# Swapping side chains between an antibody and a TonB-dependent receptor plug domain

Picture a surface made of short helices, a strand and the loops between them, where a hydrophobic patch sits among arginines and acidic residues. That was the area an antibody Fv covered on our target, a TonB-dependent receptor plug domain-containing protein from a Gemmatimonadota bacterium. Every structure here was predicted and every outcome computed from its interface, with nothing measured.

Target: MLTRAHSHLLVAAVLLATGCASSGESGPRRSRDVITSEELMEVPHSTVFDAVRALRPRWLQPRNMGSLRSQVQQTPRVYVDGQFRGDLVELSRYAPNEVEEIRYMNASDATTRFGTNHVAGAIIVTTRRR

Starting antibody: VH: EVQLLESGGGLVQPGGSLRLSCAASGFTFSESAMSWVRQAPGKGLEWVSAILVSGDSTYYADSVKGRFTISRDNSKNTLYLQMNSLRAEDTAVYYCVKEDYYVINLRLIYYLSWGRGTTVTVSS VL: QSVLTQPPSVSEAPGQRVTIACSGSSSNIGRHYVSWYQQLPGKAPTLLIYYNNKRASGVSDRFSGSKSGTSASLAISGLQSEDEADYYCAAYDIGKKGWVFGGGTKVTVL

The predicted pose of the binder on its target:
């Protein structure tokens, strides 16, 4: 998991979530950049990949990383409990009930945190410890 | 076009060691999760070990844990399996296996591509 | 002991249809797509079916796959002598964090 040292990203996600919902009829408030364990429990999903597809499909969009003559695309890089795991297929290795939260980090922030080769950003999975 | 070529099999005594290699081509090796799967004579397929893209994330079947070590060298496009404390029940054909995947229309599609296998025989 | 359960063998006359069942659990087939592999005698396995029911490139439309709940099935219609092989189902197991296989089914053409 990313540490609390990325609080500006967390604060921005929380502020967006608190600004998005007025009624709250379909459950807890949502951040564009976070899926909470509460959201994961609202609808059954087979894997974390399936949950992200249902709840935050825009996180899964590929990005161009090549030249104008070459359309090489990258998907978000996946981190679990602070360790790099690979790309989107790694999300299929986890059940939603194993997960405390899932975060998206855009390309700019992911590059700052993890270095180059994050043109589609990163998906950060924090597993339940208990 | 995925090509996986195993080597390093042979005859070894119980308690001995072998290192298997798998030369990979036709895909971006450094971006692929890799596995070893074995098949004992006349038996079915058994998952042995997996290594993820980072190389620090490794998984082992209970039957080999503590005795086998999977590793990769991305600069050589090569997967390895170090097998120590070999037992008769480790006798098998060992396959190098690539996890193939792609995403299309937000669907994750995945399956396995297989090498040709290398034979390990553990016998006195 | 295989994690997925398949019958050890099936056989039928040429031109007939065989069906191979594959039984798993909620940690594998129930959560993940099934793939099937054909292993000709003395050869490595090769991909036959993926994503539960999609044929690999070059695979005859005589082969079809399906999945329901925690079970999957492979069917071979118009059985031919070159279909004599071992057939394995496979899926990722979310609990084991690895791939699991059926015990294999030997298809014999009578």
């Amino acid at each position: 998991m990313l540490t609390r040292a990325h609080s500006h990203l967390l604060v921005a996600a929380v502020l967006l979530a608190t600004g998005c919902a007025s009624s709250g009829e379909s459950g807890p408030r949502r951040s564009r950049d976070v899926i909470t364990s509460e959201e994961l429990m609202e609808v059954p999903h087979s894997t974390v990949f399936d949950a992200v597809r249902a709840l935050r499909p825009r996180w899964l969009q590929p990005r161009n990383m090549g030249s104008l003559r070459s359309q090489v695309q990258q998907t978000p890089r996946v981190y679990v409990d602070g360790q790099f795991r690979g790309d989107l297929v790694e999300l299929s290795r986890y059940a939603p009930n194993e997960v405390e939260e899932i975060r998206y980090m855009n390309a700019s922030d992911a590059t700052t945190r993890f270095g180059t080769n994050h043109v589609a950003g990163a998906i950060i999975v924090t597993t339940r410890r208990r | 076009e995925v090509q996986l070529l195993e080597s390093g099999g042979g005859l070894v005594q119980p308690g001995g060691s072998l290192r298997l290699s798998c030369a990979a081509s036709g895909f971006t090796f450094s971006e692929s999760a890799m596995s070893w799967v074995r098949q004992a004579p006349g038996k079915g397929l058994e998952w042995v070990s997996a290594i993820l893209v980072s190389g620090d994330s490794t998984y082992y079947a209970d039957s080999v844990k503590g005795r086998f070590t999977i590793s990769r060298d991305n600069s050589k496009n090569t997967l390895y399996l170090q097998m120590n404390s070999l037992r008769a029940e480790d006798t098998a054909v060992y396959y190098c296996v690539k996890e193939d995947y792609y995403v299309i229309n937000l669907r994750l599609i995945y399956y396995l591509s297989w090498g040709r296998g290398t034979t390990v025989t553990v016998s006195s | 002991q295989s994690v997925l359960t398949q019958p050890p063998s099936v056989s039928e006359a040429p031109g007939q249809r065989v069906t191979i069942a594959c039984s798993g659990s909620s940690s594998n087939i129930g959560r993940h797509y099934v793939s099937w592999y054909q292993q000709l005698p003395g050869k490595a396995p090769t991909l036959l079916i993926y994503y539960n029911n999609k044929r690999a490139s070059g695979v005859s439309d005589r082969f079809s796959g399906s999945k329901s709940g925690t079970s999957a099935s492979l069917a071979i219609s118009g059985l031919q002598s070159e279909d004599e092989a071992d057939y394995y189902c496979a899926a990722y197991d979310i609990g084991k964090k690895g791939w699991v296989f059926g015990g294999g089914t030997k298809v014999t053409v009578l």

Numbering runs sequentially along each chain. Antibody residues carry VH or VL, and unprefixed residues belong to the target.

At the start, CDR-H3 lay across Phe49, Leu60, Leu88 and Val89, and CDR-H2 met the strand around Arg85. VL covered Ser46 and the stretch from Ser92 to Glu98. Each round altered the best design so far, the incumbent, and was judged against it.

## Round 1: VL Lys96→Leu

The swap VL Lys96→Leu was predicted to be tolerated, and the incumbent stayed. Neither side chain made a lasting target contact from this CDR-L3 position, which probably explains why losing the charge mattered so little.

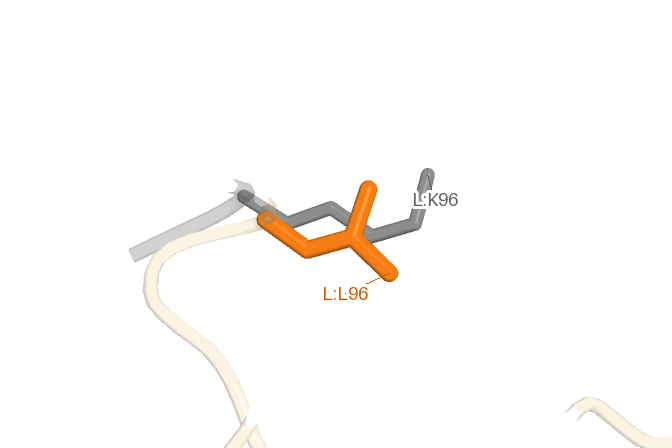
VL Lys96→Leu, with the old side chain gray and the new one orange; target residues, blue in other close-ups, are too distant to appear. In every panel, a dashed line is a polar contact in that particular model; a bond that most other predictions lack is treated as absent in the text.

## Round 2: VH Leu106→Gly + VH Leu108→Val

With VH Leu106→Gly + VH Leu108→Val, the design ranked far lower. In CDR-H3, VH Leu106 had rested against Arg53 and Leu60, with a backbone hydrogen bond to Arg53, while VH Leu108 had covered Phe49 and Val89. The variant could not be placed reliably on the target. Lost hydrophobic bulk and a floppier loop were both plausible causes.

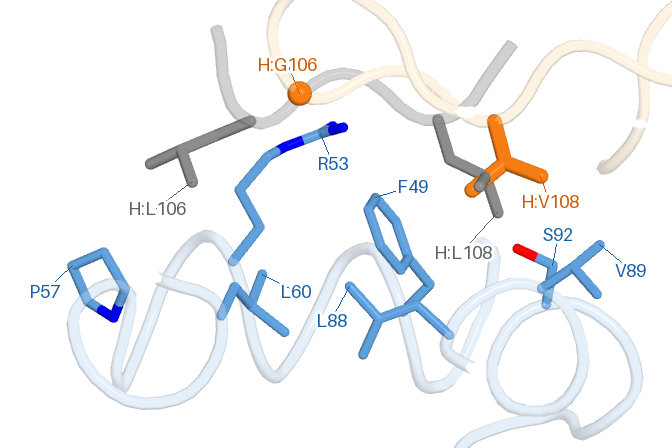
VH Leu106→Gly + VH Leu108→Val near Phe49, Arg53, Leu60 and Val89.

## Round 3: VH Ala33→Val + VL Lys97→Asn

Pairing VH Ala33→Val + VL Lys97→Asn was predicted to be severely damaging. VH Ala33, in CDR-H1, had only grazed Arg93. VL Lys97, in CDR-L3, had hydrogen-bonded to the Arg93 backbone, leaned on Tyr94 and formed a salt bridge with Glu98. No dependable complex emerged. The short, neutral asparagine may have failed to replace the lysine, or valine may have crowded Arg93.

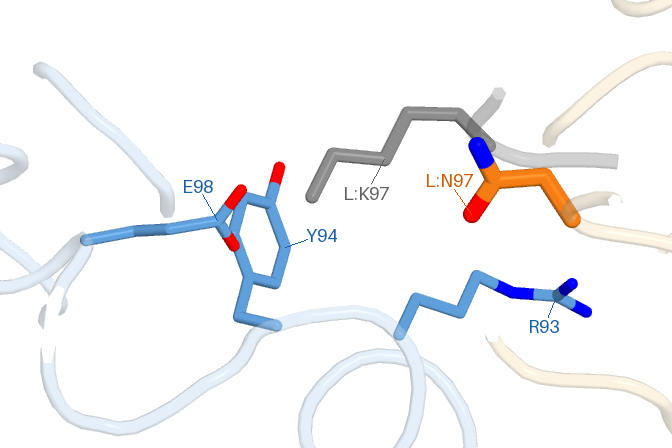
VL Lys97→Asn beside Arg93, Tyr94 and Glu98.

## Round 4: VH Arg107→His + VL Arg31→Tyr

VH Arg107→His + VL Arg31→Tyr ranked about level and was not kept. In CDR-H3, histidine hydrogen-bonded to Arg53, which the arginine had merely brushed. In CDR-L1, tyrosine gave up a hydrogen bond to the Ser46 backbone but spread over His45, Ser46 and Thr47. VL Ile94 also reached Thr47. The gains and losses may have cancelled.

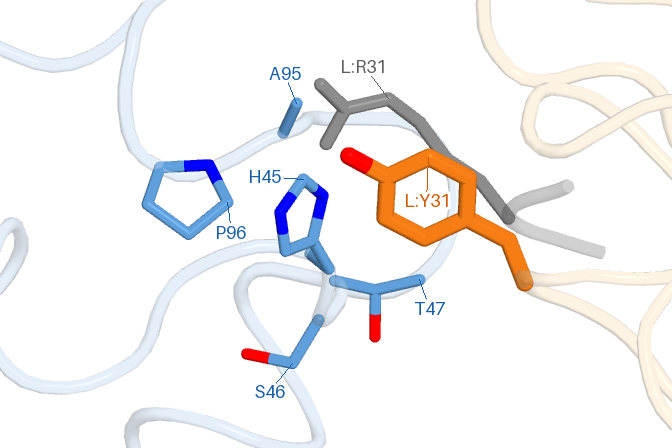
VL Arg31→Tyr near His45, Ser46 and Thr47.

## Round 5: VH Arg107→Thr

The prediction for VH Arg107→Thr was neutral, leaving the incumbent in place. Threonine, like arginine, hardly met Arg53, suggesting that this side chain contributed little. Elsewhere, VH Glu31 came near the similarly charged Asp87.

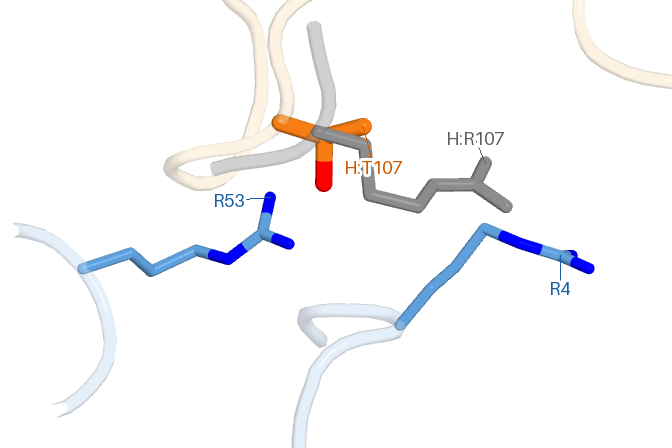
VH Arg107→Thr with Arg4 and Arg53.

## Round 6: VH Ser32→Tyr

VH Ser32→Tyr was predicted to be advantageous and became part of the incumbent. Neither residue at this CDR-H1 position held a steady contact with the target, so the contacts did not explain the gain.

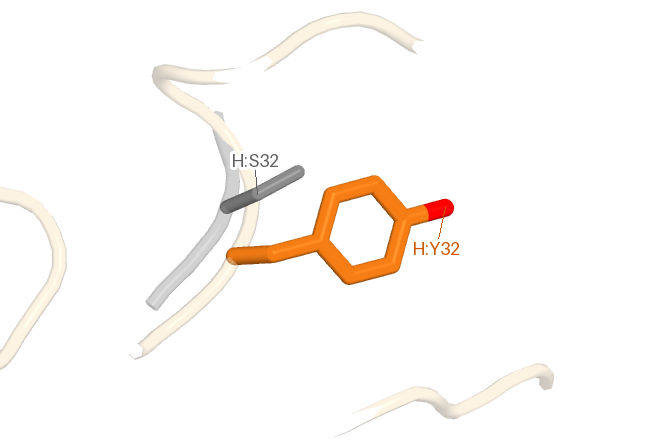
VH Ser32→Tyr, with no target residue near enough to draw.

## Round 7: VH Leu108→Phe

The design carrying VH Leu108→Phe ranked lower. Phenylalanine kept the leucine's contacts with Phe49 and Val89 and added Ser92. Nearby, VH Val103 reached Phe49 and VH Tyr110 hydrogen-bonded to Arg93. Notice that extra contacts did not mean a better design: perhaps the larger, rigid ring fitted this patch less comfortably.

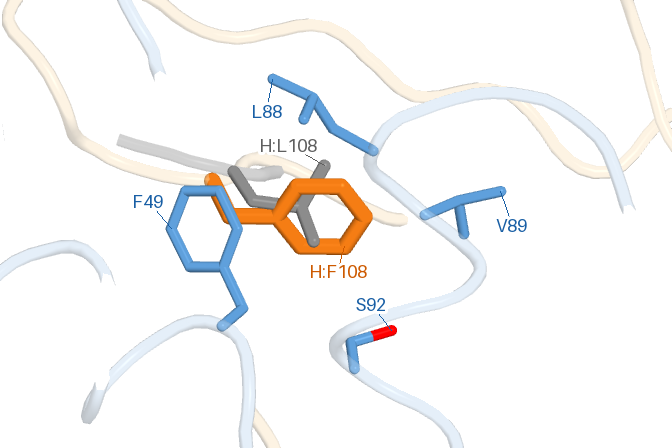
VH Leu108→Phe among Phe49, Leu88, Val89 and Ser92.

## Round 8: VL Tyr92→Glu

VL Tyr92→Glu was predicted to be strongly damaging. This CDR-L3 tyrosine had lain against Arg93 and hydrogen-bonded to it. Glutamate made a salt bridge with Arg93 and a hydrogen bond to Ser92, while VH gained contacts with Gln73, Phe84 and Gly86. A charge pays a price for leaving water, and the salt bridge may not have covered both that cost and the lost ring.

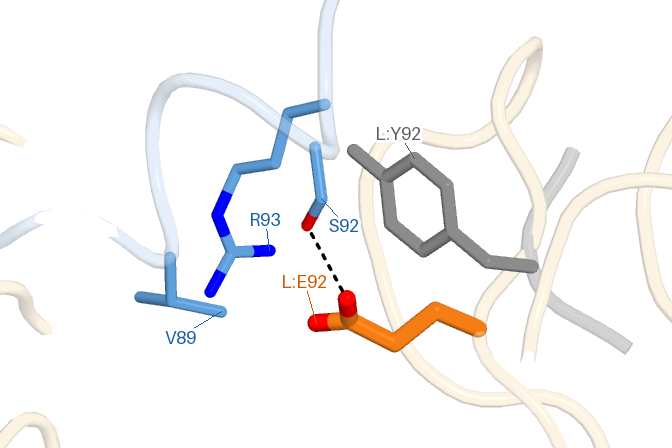
VL Tyr92→Glu beside Val89, Ser92 and Arg93.

## Round 9: VH Tyr110→Lys + VL Ile94→Val

Together, VH Tyr110→Lys + VL Ile94→Val ranked higher, and both were carried forward. Where the CDR-H3 tyrosine had skimmed Ser92, lysine hydrogen-bonded to it and lay against Val89. In CDR-L3, isoleucine's packing on Arg93, Tyr94 and Ala95 dwindled to glancing contact with valine, while VL His32 gained packing against Thr47 and VL Lys97 against Tyr94. The new contacts may have outweighed the loss, though neither swap was tested alone.

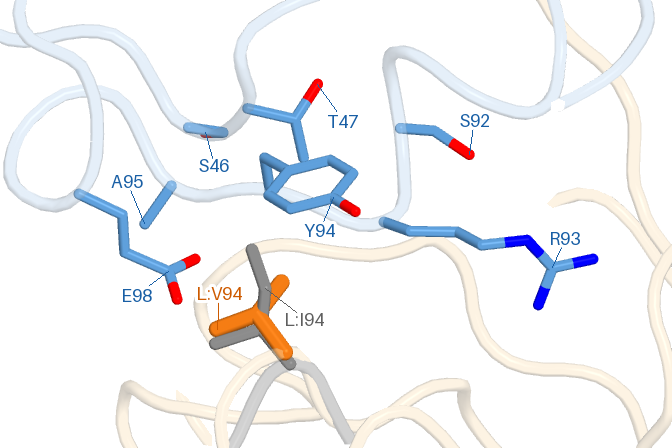
VL Ile94→Val near Ser92, Arg93, Tyr94, Ala95 and Glu98.

## Round 10: VH Tyr101→Ser + VH Leu108→His

VH Tyr101→Ser + VH Leu108→His sent the design far lower in rank. The CDR-H3 tyrosine had hydrogen-bonded to Asp87 and pressed against Asp87 and Val89, and the leucine had covered Phe49 and Val89. The variant had no trustworthy placement, possibly because both swaps withdrew nonpolar cover from Val89.

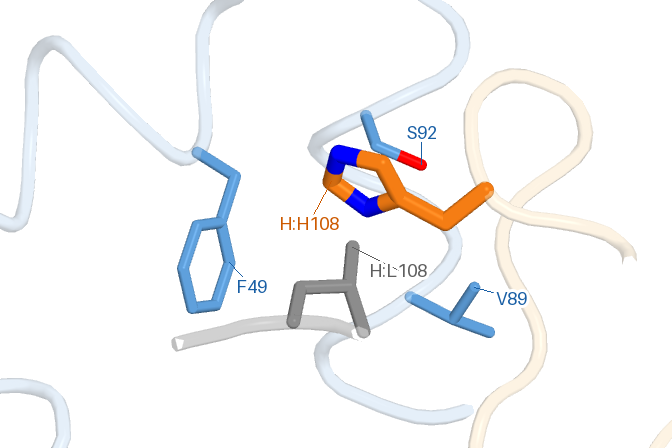
VH Leu108→His, laid onto the earlier design's pose, with Phe49, Val89 and Ser92.

## Round 11: VH Leu108→His

On its own, VH Leu108→His was predicted to be severely damaging. Again no reliable complex formed in the model, suggesting that a polar ring was a poor partner for Phe49 and Val89. This swap was enough to account for the previous round, so the effect of serine at VH 101 remained unknown.

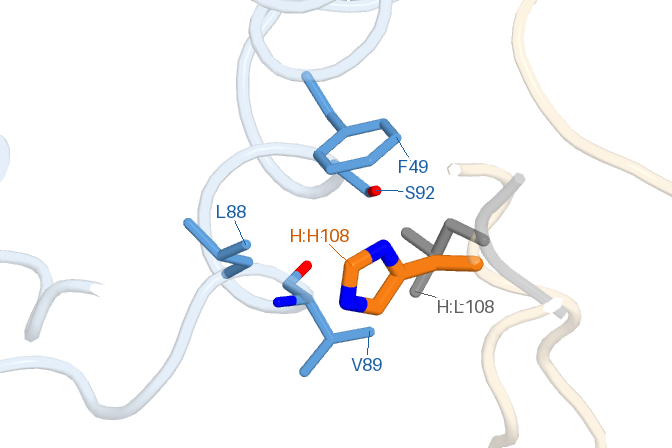
VH Leu108→His near Phe49, Leu88, Val89 and Ser92.

## Round 12: VL His32→Arg + VL Tyr92→Glu

The combination VL His32→Arg + VL Tyr92→Glu ranked far lower. The CDR-L1 histidine had sat against Thr47 and Ser92, hydrogen-bonding to the Ser92 backbone, and the tyrosine had held Arg93. The new arrangement was too uncertain to read. Glutamate had already fared badly alone, so we cannot assign the arginine a share.

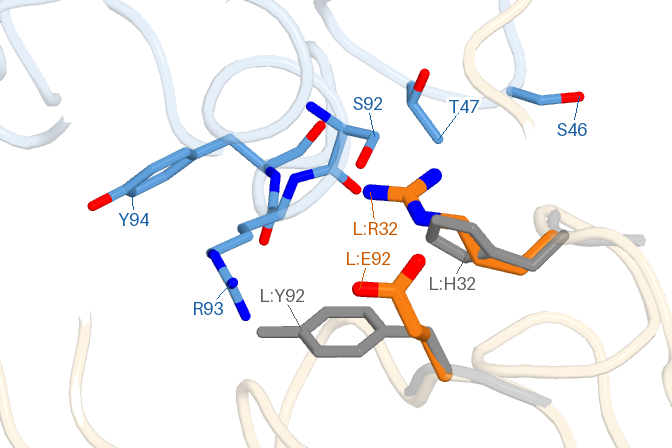
VL His32→Arg + VL Tyr92→Glu, overlaid on the earlier design's pose, near Thr47, Ser92 and Arg93.

## Round 13: VH Ser57→Glu

For VH Ser57→Glu, the predicted effect was heavily damaging. In CDR-H2, serine's hydrogen bond to Arg85 became packing and a salt bridge with the same residue. That looks attractive, and the contacts alone did not explain the drop. The site may have lacked room for a longer, charged side chain.

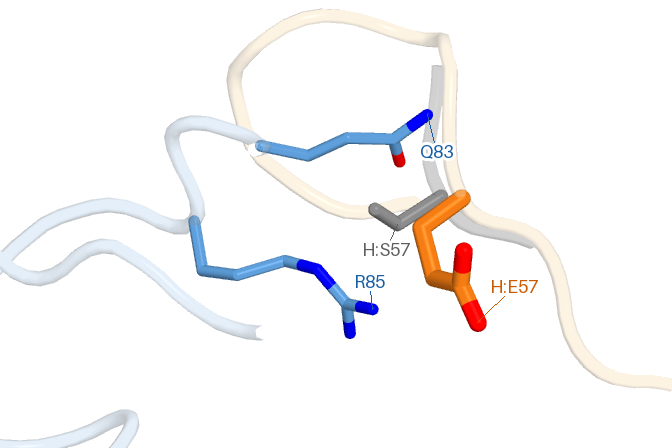
VH Ser57→Glu beside Gln83 and Arg85.

## Round 14: VH Leu52→Ile + VH Tyr101→Phe

VH Leu52→Ile + VH Tyr101→Phe ranked lower than the incumbent. The CDR-H2 leucine had touched Arg85, Glu90 and Arg93, whereas isoleucine kept only Arg85. Phenylalanine preserved the packing against Asp87 and Val89 but, lacking a hydroxyl, lost the hydrogen bond to Asp87. Either loss could have been responsible.

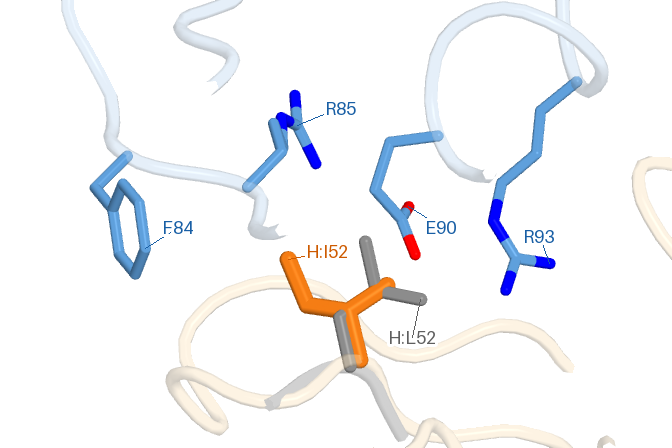
VH Leu52→Ile with Phe84, Arg85, Glu90 and Arg93.

## Round 15: VH Lys110→Trp + VL His32→Asn

VH Lys110→Trp + VL His32→Asn was predicted to be advantageous, giving a new incumbent. Tryptophan traded lysine's hydrogen bond for broad contact across Val89, Ser92 and Arg93. Asparagine kept the bond to the Ser92 backbone without histidine's packing.

Around them, VH Val103 settled onto Phe49 and Leu88, and VL Val94 onto Tyr94. VH Val53 left Phe84, and VL Tyr92 lost its hydrogen bond to Arg93. Better nonpolar packing was a reasonable explanation, but the credit belonged to the pair.

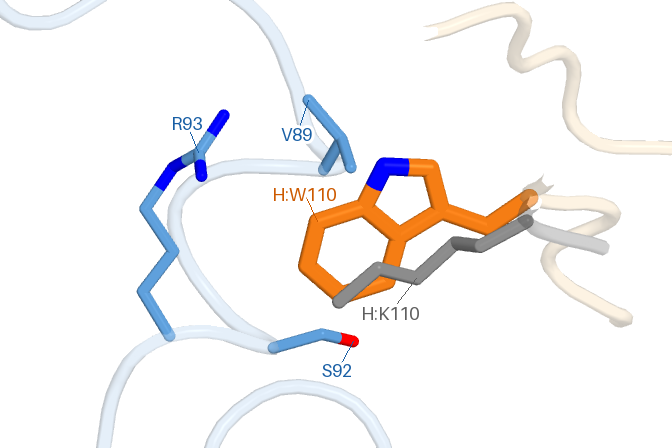
VH Lys110→Trp against Val89, Ser92 and Arg93.

## Round 16: VH Ser54→Leu + VL Arg31→Leu

VH Ser54→Leu + VL Arg31→Leu was predicted to be tolerated, without displacing the incumbent. The CDR-H2 leucine rested on Phe84, which serine had scarcely reached. The CDR-L1 leucine met His45 and Ser46 but lost arginine's bond to the Ser46 backbone and its contact with Ala95. It may have been an even trade.

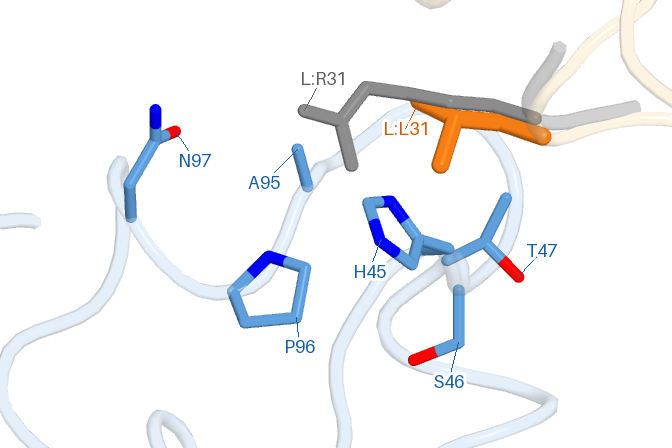
VL Arg31→Leu near His45, Ser46 and Ala95.

## The resulting design and what the target wants

The best design came from round 15 and ranked far higher than the start, with a confidently predicted interface. It carried VH Ser32→Tyr + VH Tyr110→Trp + VL His32→Asn + VL Ile94→Val.

Final antibody: VH: EVQLLESGGGLVQPGGSLRLSCAASGFTFSEYAMSWVRQAPGKGLEWVSAILVSGDSTYYADSVKGRFTISRDNSKNTLYLQMNSLRAEDTAVYYCVKEDYYVINLRLIWYLSWGRGTTVTVSS VL: QSVLTQPPSVSEAPGQRVTIACSGSSSNIGRNYVSWYQQLPGKAPTLLIYYNNKRASGVSDRFSGSKSGTSASLAISGLQSEDEADYYCAAYDVGKKGWVFGGGTKVTVL

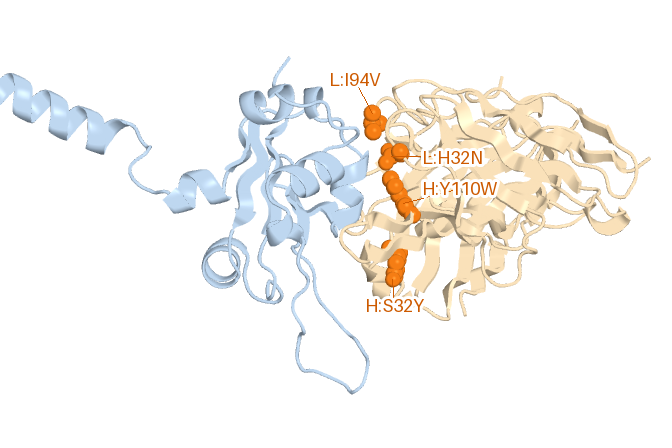
The final complex, with the target pale blue, the antibody pale orange and side chains that differ from the start as orange spheres.

So what did the predictions favor? First came nonpolar CDR-H3 side chains over the hydrophobic patch: VH Val103, VH Leu106 and especially VH Leu108, where leucine outranked both phenylalanine and histidine. The best design extended that cover with VH Trp110, which arrived alongside a compact hydrogen-bonding partner, VL Asn32.

They also favored a well-enclosed Arg93, with VH Leu52 and the ring of VL Tyr92 against it and VH Glu99 supplying the opposite charge. Around this core, the best design kept polar links from VH Ser57 and VH Tyr59 to Arg85, VH Tyr101 to Asp87, and VL Lys97 to Glu98. Tyrosine was preferred at VH 32 for no visible reason, while VH 54, VH 107, VL 31 and VL 96 accepted the swaps tried.

The predictions argued against shrinking both CDR-H3 leucines together, putting a polar or bulkier ring at VH 108, and placing glutamate at VH 57 or VL 92 simply because a target arginine lay within reach.